Antibody substitutions against the toxin RelE

The target is the addiction module toxin RelE from Bacteroidota, possibly a single domain of it. The binder is an antibody Fv with a heavy and a light chain.

Target sequence: MLIKDFKLIHTDFVKKLVNTELYEMRVSVGTNEYRSILFSIDHENIIEATQVVILNGFLKKSTKDYNKQIKKAEKILNNLES

Starting binder: VH: EVQLVESGGGLVQPKGSLKLSCAASGFTFSFFSMNWVRQAPGKGLEWVARIASKSHNYVTYYADSVKDRFTISRDDSQSMLYLQMNNLKTEDTAMYYCVRSSFAYWGQGTSVTVSS VL: DIQMTQSPASLSASVGETVTITCRASGNINNDVAWFQQKQGKSPQLLVYNNDDLLDGVPSRFSGSGSGTQYSLKINSLQPEDFGSYYCQHDYSSLWTFGGGTKLEIK

In silico complex, binder last:
Amino acid sequence: MLIKDFKLIHTDFVKKLVNTELYEMRVSVGTNEYRSILFSIDHENIIEATQVVILNGFLKKSTKDYNKQIKKAEKILNNLES
Amino acid sequence: EVQLVESGGGLVQPKGSLKLSCAASGFTFSFFSMNWVRQAPGKGLEWVARIASKSHNYVTYYADSVKDRFTISRDDSQSMLYLQMNNLKTEDTAMYYCVRSSFAYWGQGTSVTVSS
Amino acid sequence: DIQMTQSPASLSASVGETVTITCRASGNINNDVAWFQQKQGKSPQLLVYNNDDLLDGVPSRFSGSGSGTQYSLKINSLQPEDFGSYYCQHDYSSLWTFGGGTKLEIK
């Protein structure tokens, strides 16, 4: 999902993912903590970005599941850029 | 496995030029921004330059100390990173490292000595 | 341009002690801090990323903390292999900078 006119005002909910070019955004809905994997399109640093792509969203269950979701997001991004 | 191998260092006179290379393997090179970081003998680390990935239109950034004298570039088809250094000064003497963002992978470095 | 002021410049400690290295940023860097270890004659190695995330394989005696403009690397129960130089680094803006470094010597 492409987001235009994106502006990140407070960054506690967004983290850079080590060994990737991706970001993780945390979304709380009730008692559930969802994760969204983002790619910043128009700037490398998401703080400066005005356009981002949401690659996938999931509920974190375990470290192994989390890593699978990151790899899935990388595959999605690779397909979009091909 | 990720590998970064720098080359092209050497001895050069002040005001001379030198081009550094970094051969990358073990990852999809075009997906990552790439950096040069240097360290003068007995001194700390200094970030020198960055070139963004293809997805970020290869935008370049430079430290003030090297702006207008150094040019970072890349060749994604050959998985190569370059640093063209012009008008070299003695304070450019350092070990130069090729570094992939987010800084978890560093090459072994190539040594540059600028001396009369 | 955000500058990183790292302290102390050098530090001596005994095996088993706890040490803390501090970086102060000239502006808010919003937890975009990394910490590196460099042993003599070797390339730097990433220890901590995003202020408090340990890279896989880094011993749990290392920890990062802080917020805003003040950040620290703590080493609990110092081991002989921990001596070397340590650097903080921010990647909050487009121009990235390293702190001046801390040389950690074992008594």
């Amino acid at each position: 999902m492409l987001i235009k006119d994106f502006k990140l005002i407070h960054t506690d909910f967004v983290k850079k993912l080590v060994n990737t070019e991706l970001y993780e955004m945390r979304v709380s809905v009730g008692t559930n903590e969802y994760r969204s994997i983002l790619f910043s399109i128009d700037h490398e640093n998401i703080i400066e970005a005005t356009q981002v792509v949401i690659l996938n969203g999931f509920l974190k269950k375990s470290t192994k599941d989390y890593n699978k979701q990151i790899k899935k997001a990388e595959k999605i991004l690779n397909n979009l850029e091909s | 496995e990720v590998q970064l191998v720098e080359s092209g260092g050497g001895l050069v006179q002040p005001k001379g030029s030198l081009k550094l290379s970094c051969a990358a393997s073990g990852f999809t090179f075009s997906f990552f921004s790439m950096n040069w970081v240097r360290q003068a003998p007995g001194k700390g680390l200094e970030w020198v330059a960055r070139i963004a990935s293809k997805s970020h239109n290869y935008v370049t950034y430079y430290a003030d100390s090297v702006k207008d004298r150094f040019t970072i570039s890349r060749d994604d088809s050959q998985s190569m990173l370059y640093l063209q250094m012009n008008n070299l000064k003695t304070e450019d003497t350092a070990m130069y490292y090729c570094v992939r963002s987010s800084f978890a992978y560093w090459g072994q470095g190539t040594s540059v000595t600028v001396s009369s | 341009d955000i500058q990183m002021t790292q302290s102390p410049a050098s530090l001596s400690a005994s095996v088993g002690e706890t040490v803390t290295i501090t970086c102060r940023a000239s502006g808010n860097i919003n937890n975009d801090v990394a910490w590196f270890q460099q042993k003599q004659g070797k390339s730097p190695q990433l220890l901590v990323y995003n202020n408090d995330d340990l890279l896989d394989g880094v011993p749990s005696r290392f920890s990062g903390s802080g917020s805003g403009t003040q950040y620290s690397l703590k080493i609990n129960s110092l081991q002989p292999e921990d001596f070397g130089s340590y650097y903080c680094q921010h990647d909050y803006s487009s121009l990235w900078t390293f702190g001046g470094g801390t040389k950690l010597e074992i008594k």

The site includes a strand and loop running from target V14 to E21, a stretch from F39 to E48, and helical N78 and E81. Binder residues are marked heavy or light and numbered sequentially along each chain, not by an antibody scheme. All structures and effects of sequence changes are inferred from computer predictions, not measured. Each variant is compared with the parent sequence, the best design up to that point.

1. Q: For the heavy S101->N and light D32->F variant, which way does predicted binding move? A: Upward. In CDR-L1, light D32 has no stable partner, whereas F32 rests against target I47, plausibly giving this hydrophobic residue a better neighbour. Heavy position 101, in CDR-H3, only grazes the target with either side chain. Both substitutions enter the parent sequence, though their separate effects are unknown.

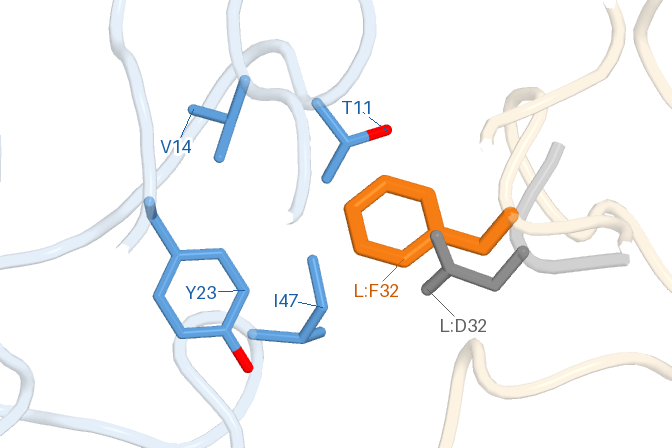
Light D32->F with target T11, V14, Y23 and I47, showing the old side chain in gray, the new in orange and the target in blue. Only one of the repeated predictions is pictured each time, with dashes for its possible hydrogen bonds; the text counts only contacts that most of the models share.

2. Q: Relative to the parent sequence, would heavy S33->D with heavy H56->T be expected to raise or lower binding? A: Lower it greatly. Heavy S33, in CDR-H1, hydrogen-bonds to target E21 and E44. Heavy H56, in CDR-H2, lies against target F39 and E44 and bonds to the S40 backbone. The variant cannot be placed reliably, so its contacts are unknown; an acid among glutamates and the lost ring are both plausible causes. The parent sequence stays.

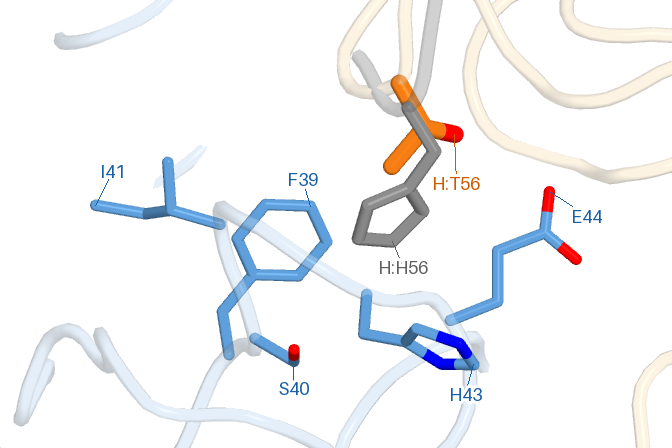
Heavy H56->T with target F39, S40, H43 and E44.

3. Q: Does light S93->T with light S94->T reduce predicted binding? A: No, it holds about level. In CDR-L3, light T93 skims target N45 and E48 as serine does, and light T94 preserves the hydrogen bond to E48. The added methyl groups seem to matter little, and neither is kept.

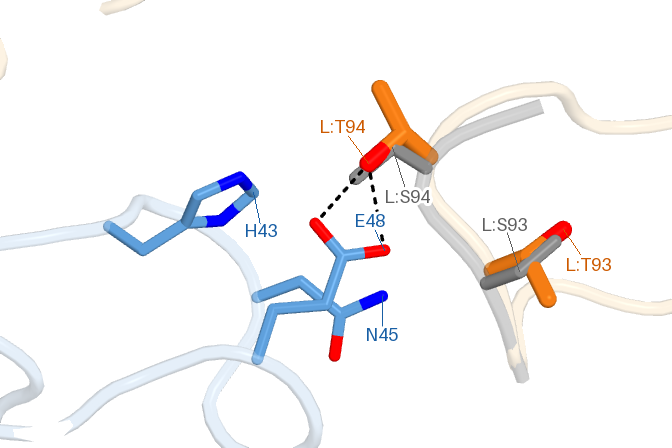
Light S93->T and S94->T with target H43, N45 and E48.

4. Q: What is heavy S33->D with heavy R100->Y likely to do to binding? A: Likely diminish it. Heavy D33 retains the backbone bond to target E21, but loses the bond to E44 and brings its negative charge close to E21. In CDR-H3, heavy Y100 gives up arginine's hydrogen bond to target N19. Both variants containing D33 fare poorly, suggesting charge repulsion. The pair is dropped.

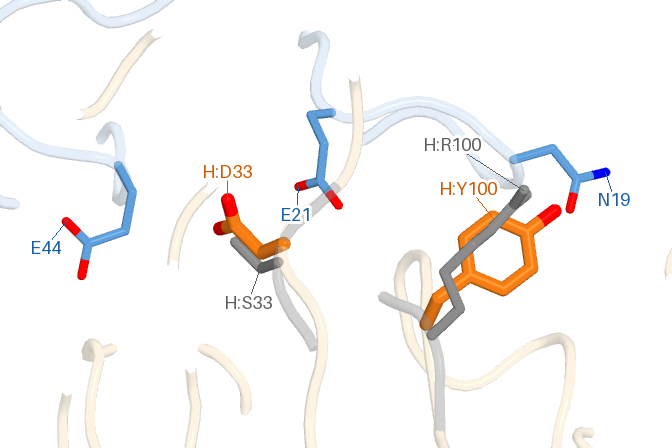
Heavy S33->D and R100->Y with target N19, E21 and E44.

5. Q: Predicted gain, loss or no change from heavy F31->K with light S93->W? A: Gain. Heavy F31, in CDR-H1, simply leans on target N78; lysine hydrogen-bonds to it and forms a salt bridge with E81. Light W93 turns a marginal position into one that covers target I47 and E48, with a backbone bond to N45. Either could account for the gain, and both join the parent sequence.

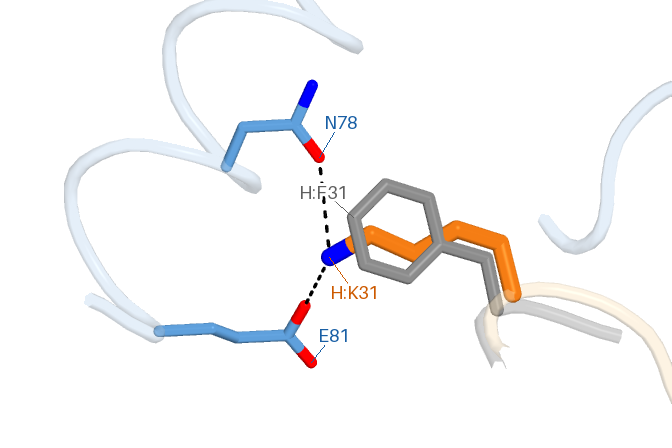
Heavy F31->K with target N78 and E81.

6. Q: For the light N50->Y and light D53->T variant, which way does predicted binding move? A: Downward. In CDR-L2, light Y50 trades asparagine's bond to the target K16 backbone for bonds to the D12 and V14 backbones. Light T53 cannot maintain the salt bridge to target K15, and light D91 loses its bridge to K16. Poorer pairing with these lysines may explain the decline. Neither substitution is kept.

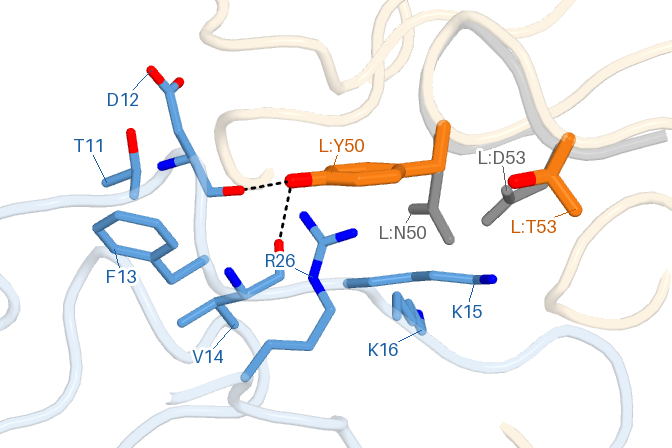
Light N50->Y and D53->T with target D12, V14, K15 and K16.

7. Q: Would light Y49->F with light S94->Y be expected to raise or lower binding? A: Neither, most likely. Framework residue light 49 contacts target V18 with or without its hydroxyl. Light Y94 still hydrogen-bonds to target E48 and adds surface against it, while light F32 shifts from target I47 to K15. The parent sequence stands.

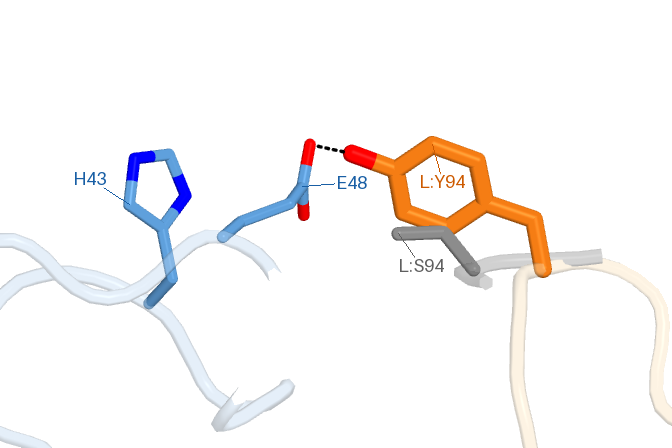
Light S94->Y with target H43 and E48.

8. Q: Does heavy S33->T with heavy R100->K reduce predicted binding? A: No, it is roughly unchanged. Heavy T33 reproduces serine's bonds to target E21 and E44. Heavy K100 keeps the charge but loses the hydrogen bond to target N19, which suggests that bond is dispensable. Neither is adopted.

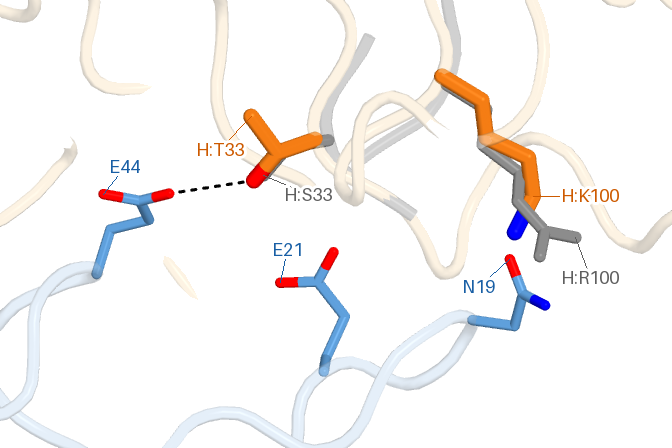
Heavy S33->T and R100->K with target N19, E21 and E44.

9. Q: What is heavy S33->R with light Y92->E likely to do to binding? A: Likely enhance it. Heavy R33 keeps the backbone bond to target E21, adds a salt bridge to it, and bonds to Y23 and the E44 backbone, although it approaches positive K16. In CDR-L3, light E92 retains tyrosine's contacts with target N45 and I47, forms a salt bridge with that same K16, and bonds to Y23 and the I46 backbone. The new charges appear to complement this mixed patch. Both enter the parent sequence.

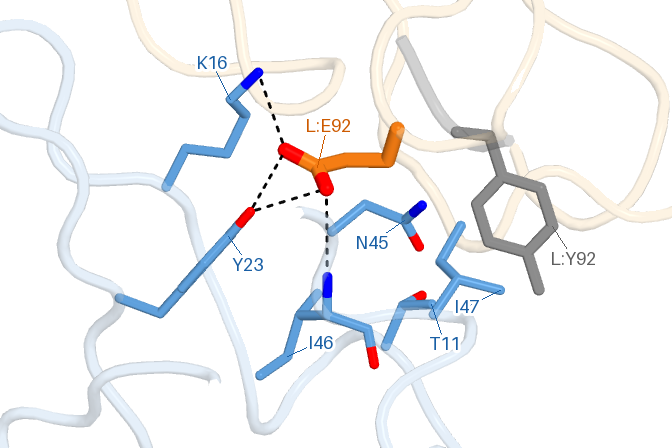
Light Y92->E with target K16, Y23, N45, I46 and I47.

10. Q: Predicted gain, loss or no change from heavy S55->T with light D53->P? A: Loss. In CDR-H2, heavy T55 preserves serine's contact with target F39 and hydrogen bond to E81. Light P53 forfeits the salt bridge to target K15 and may also constrain its loop, making it the likelier cause. The pair is discarded.

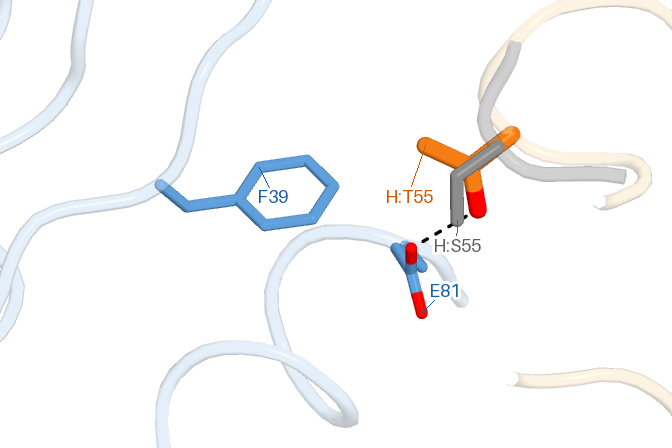
Heavy S55->T with target F39 and E81.

11. Q: For the light Y49->F and light S94->L variant, which way does predicted binding move? A: Neither way appreciably. Light F49 again sits against target V18. Light L94 loses serine's hydrogen bonds to target E48, so these seem to contribute little. The parent sequence is retained.

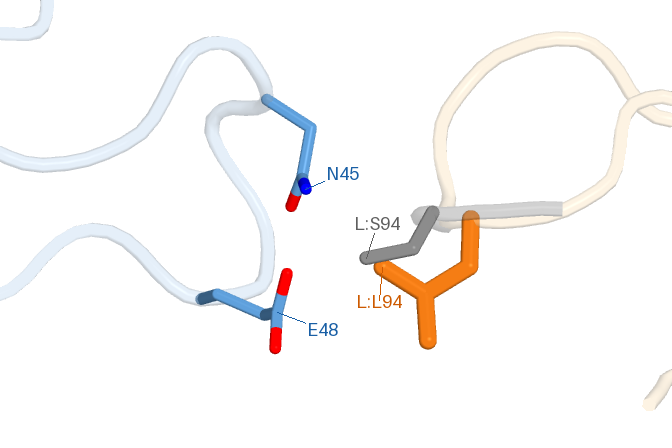
Light S94->L with target N45 and E48.

12. Q: Would heavy R33->F with light D53->E be expected to raise or lower binding? A: Lower it sharply. Heavy F33 still lies against target E21 and E44, but lacks the salt bridge to E21 and the bonds to Y23 and the E44 backbone. Heavy K31 also loses its bridge to target E81. Since light E53 still pairs with target K15, a nonpolar ring among acids is the more probable cause. Neither is kept.

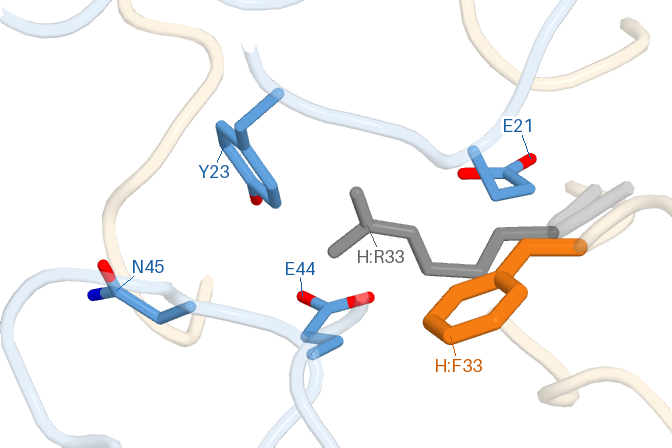
Heavy R33->F with target E21, Y23, E44 and N45.

13. Q: Does heavy R50->Y with heavy S102->L reduce predicted binding? A: Yes, by a large margin. In CDR-H2, heavy Y50 offers target E44 a hydrogen bond in place of arginine's salt bridge, and heavy R33 loses its bond to target Y23. In CDR-H3, heavy L102 keeps serine's contact with target V18 and reaches K16. Removing a positive partner from E44 may be the costly step. The parent sequence stays.

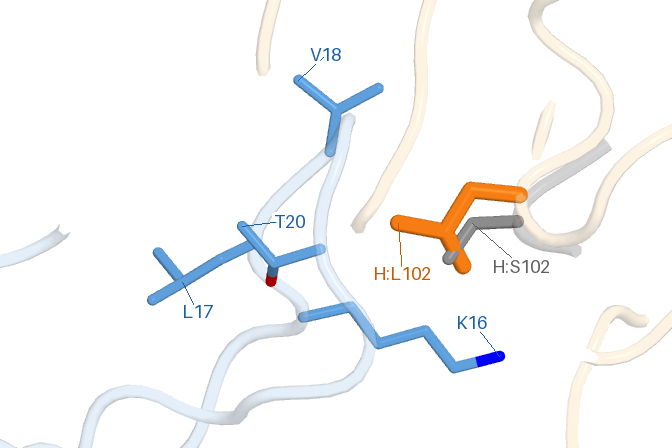
Heavy S102->L with target K16, L17, V18 and T20.

14. Q: What is heavy S102->L with light W93->R likely to do to binding? A: Likely little. Heavy L102 again touches target K16 and V18. Light R93 gives up tryptophan's cover of target I47 and E48 but makes a backbone bond to N45. Leucine's apparent harmlessness here points to heavy R50->Y as the problem in variant 13. This pair is not adopted.

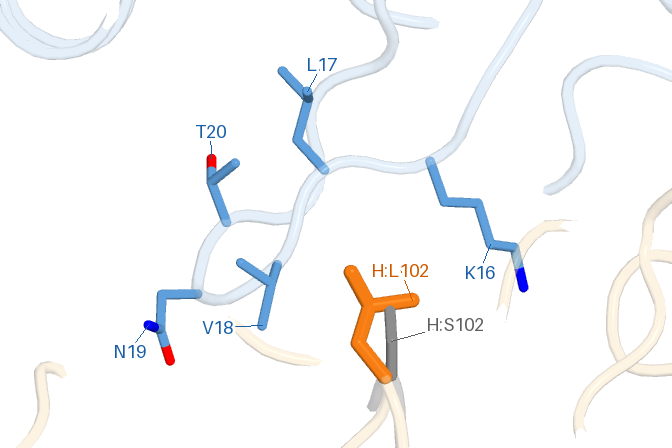
Heavy S102->L with target K16, V18 and N19.

15. Q: Predicted gain, loss or no change from heavy R100->K with light Y49->D? A: Loss. Heavy position 100 only brushes the target either way, and lysine is tolerated in variant 8, so suspicion falls on light D49. It gains a salt bridge to target K16, but replaces a ring with a charge beside hydrophobic V18, which also loses contact with heavy S102. Both substitutions are dropped.

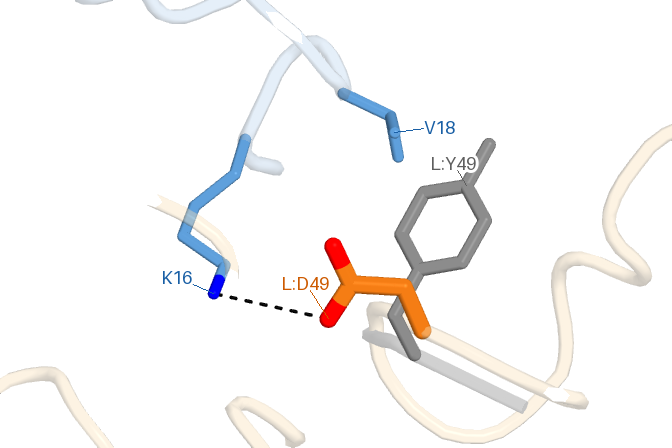
Light Y49->D with target K16 and V18.

16. Q: For the heavy R33->G and light D52->E variant, which way does predicted binding move? A: Downward. Of arginine's network, heavy G33 keeps only the backbone bond to target E21, and heavy R50 and Y61 lose close contact with target E44. In CDR-L2, light E52 fails to hold aspartate's salt bridge to target K15. Either loss could contribute, and the parent sequence stands.

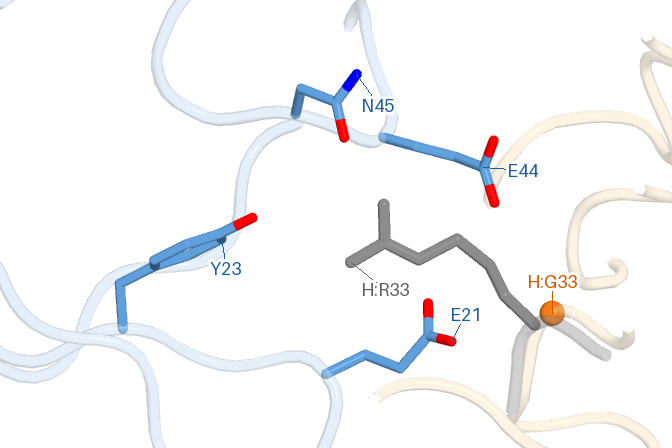
Heavy R33->G with target E21, Y23, E44 and N45.

17. Q: Would light Y49->L with light D52->L be expected to raise or lower binding? A: Neither, most likely. Light L49 keeps a nonpolar surface against target V18 and also touches K16. Light L52 loses the bridge to target K15 without evident cost, suggesting that heavy R33->G drives the decline in variant 16. Neither leucine is kept.

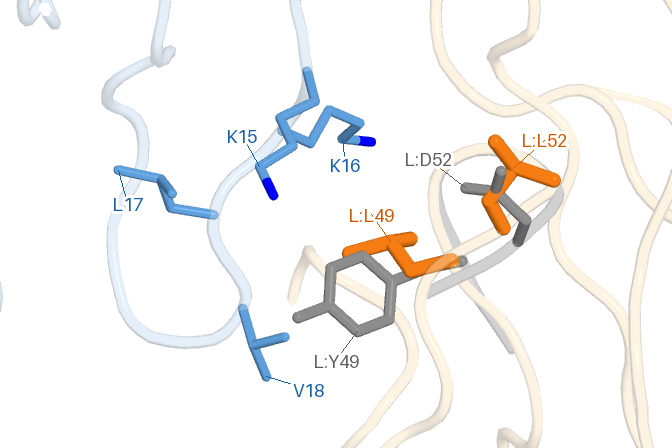
Light Y49->L and D52->L with target K15, K16, L17 and V18.

The best design overall is variant 9, carrying heavy F31->K, S33->R and S101->N and light D32->F, Y92->E and S93->W. It is predicted to bind far better than the start, with moderate confidence in the modelled interface.

Final binder: VH: EVQLVESGGGLVQPKGSLKLSCAASGFTFSKFRMNWVRQAPGKGLEWVARIASKSHNYVTYYADSVKDRFTISRDDSQSMLYLQMNNLKTEDTAMYYCVRNSFAYWGQGTSVTVSS VL: DIQMTQSPASLSASVGETVTITCRASGNINNFVAWFQQKQGKSPQLLVYNNDDLLDGVPSRFSGSGSGTQYSLKINSLQPEDFGSYYCQHDEWSLWTFGGGTKLEIK

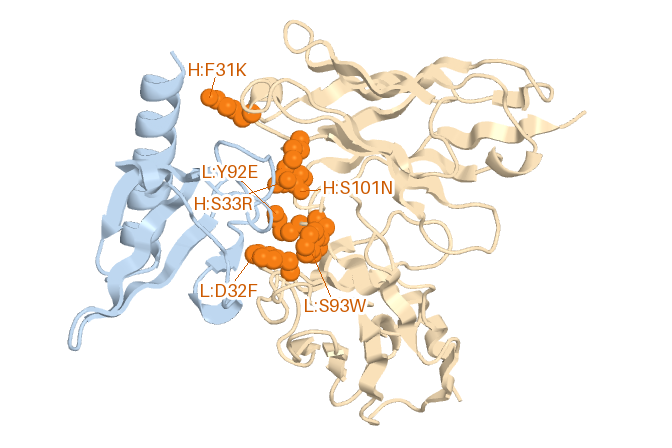
The whole final complex, with the target pale blue, the binder pale orange and side chains that differ from the start as orange spheres.

Because substitutions come in pairs, the role of each position remains an inference. The predictions favor positive heavy-chain residues facing the target's acids: R33 at E21, R50 at E44 and K31 at E81, with heavy H56 retained against target F39 and H43. They favor light-chain acids facing the target's lysines: D91 and E92 at K16, and D53 at K15. Hydrophobic patches appear to want nonpolar cover, from light F32 at target L8, V14, I46 and I47, and from a ring or leucine at light 49 beside target V18. Light 52, 93 and 94 and heavy 102 seem more permissive. The predictions disfavor aspartate, phenylalanine or glycine at heavy 33, loss of the charge at heavy 50 or light 53, and an acid at light 49, even one that makes a new salt bridge.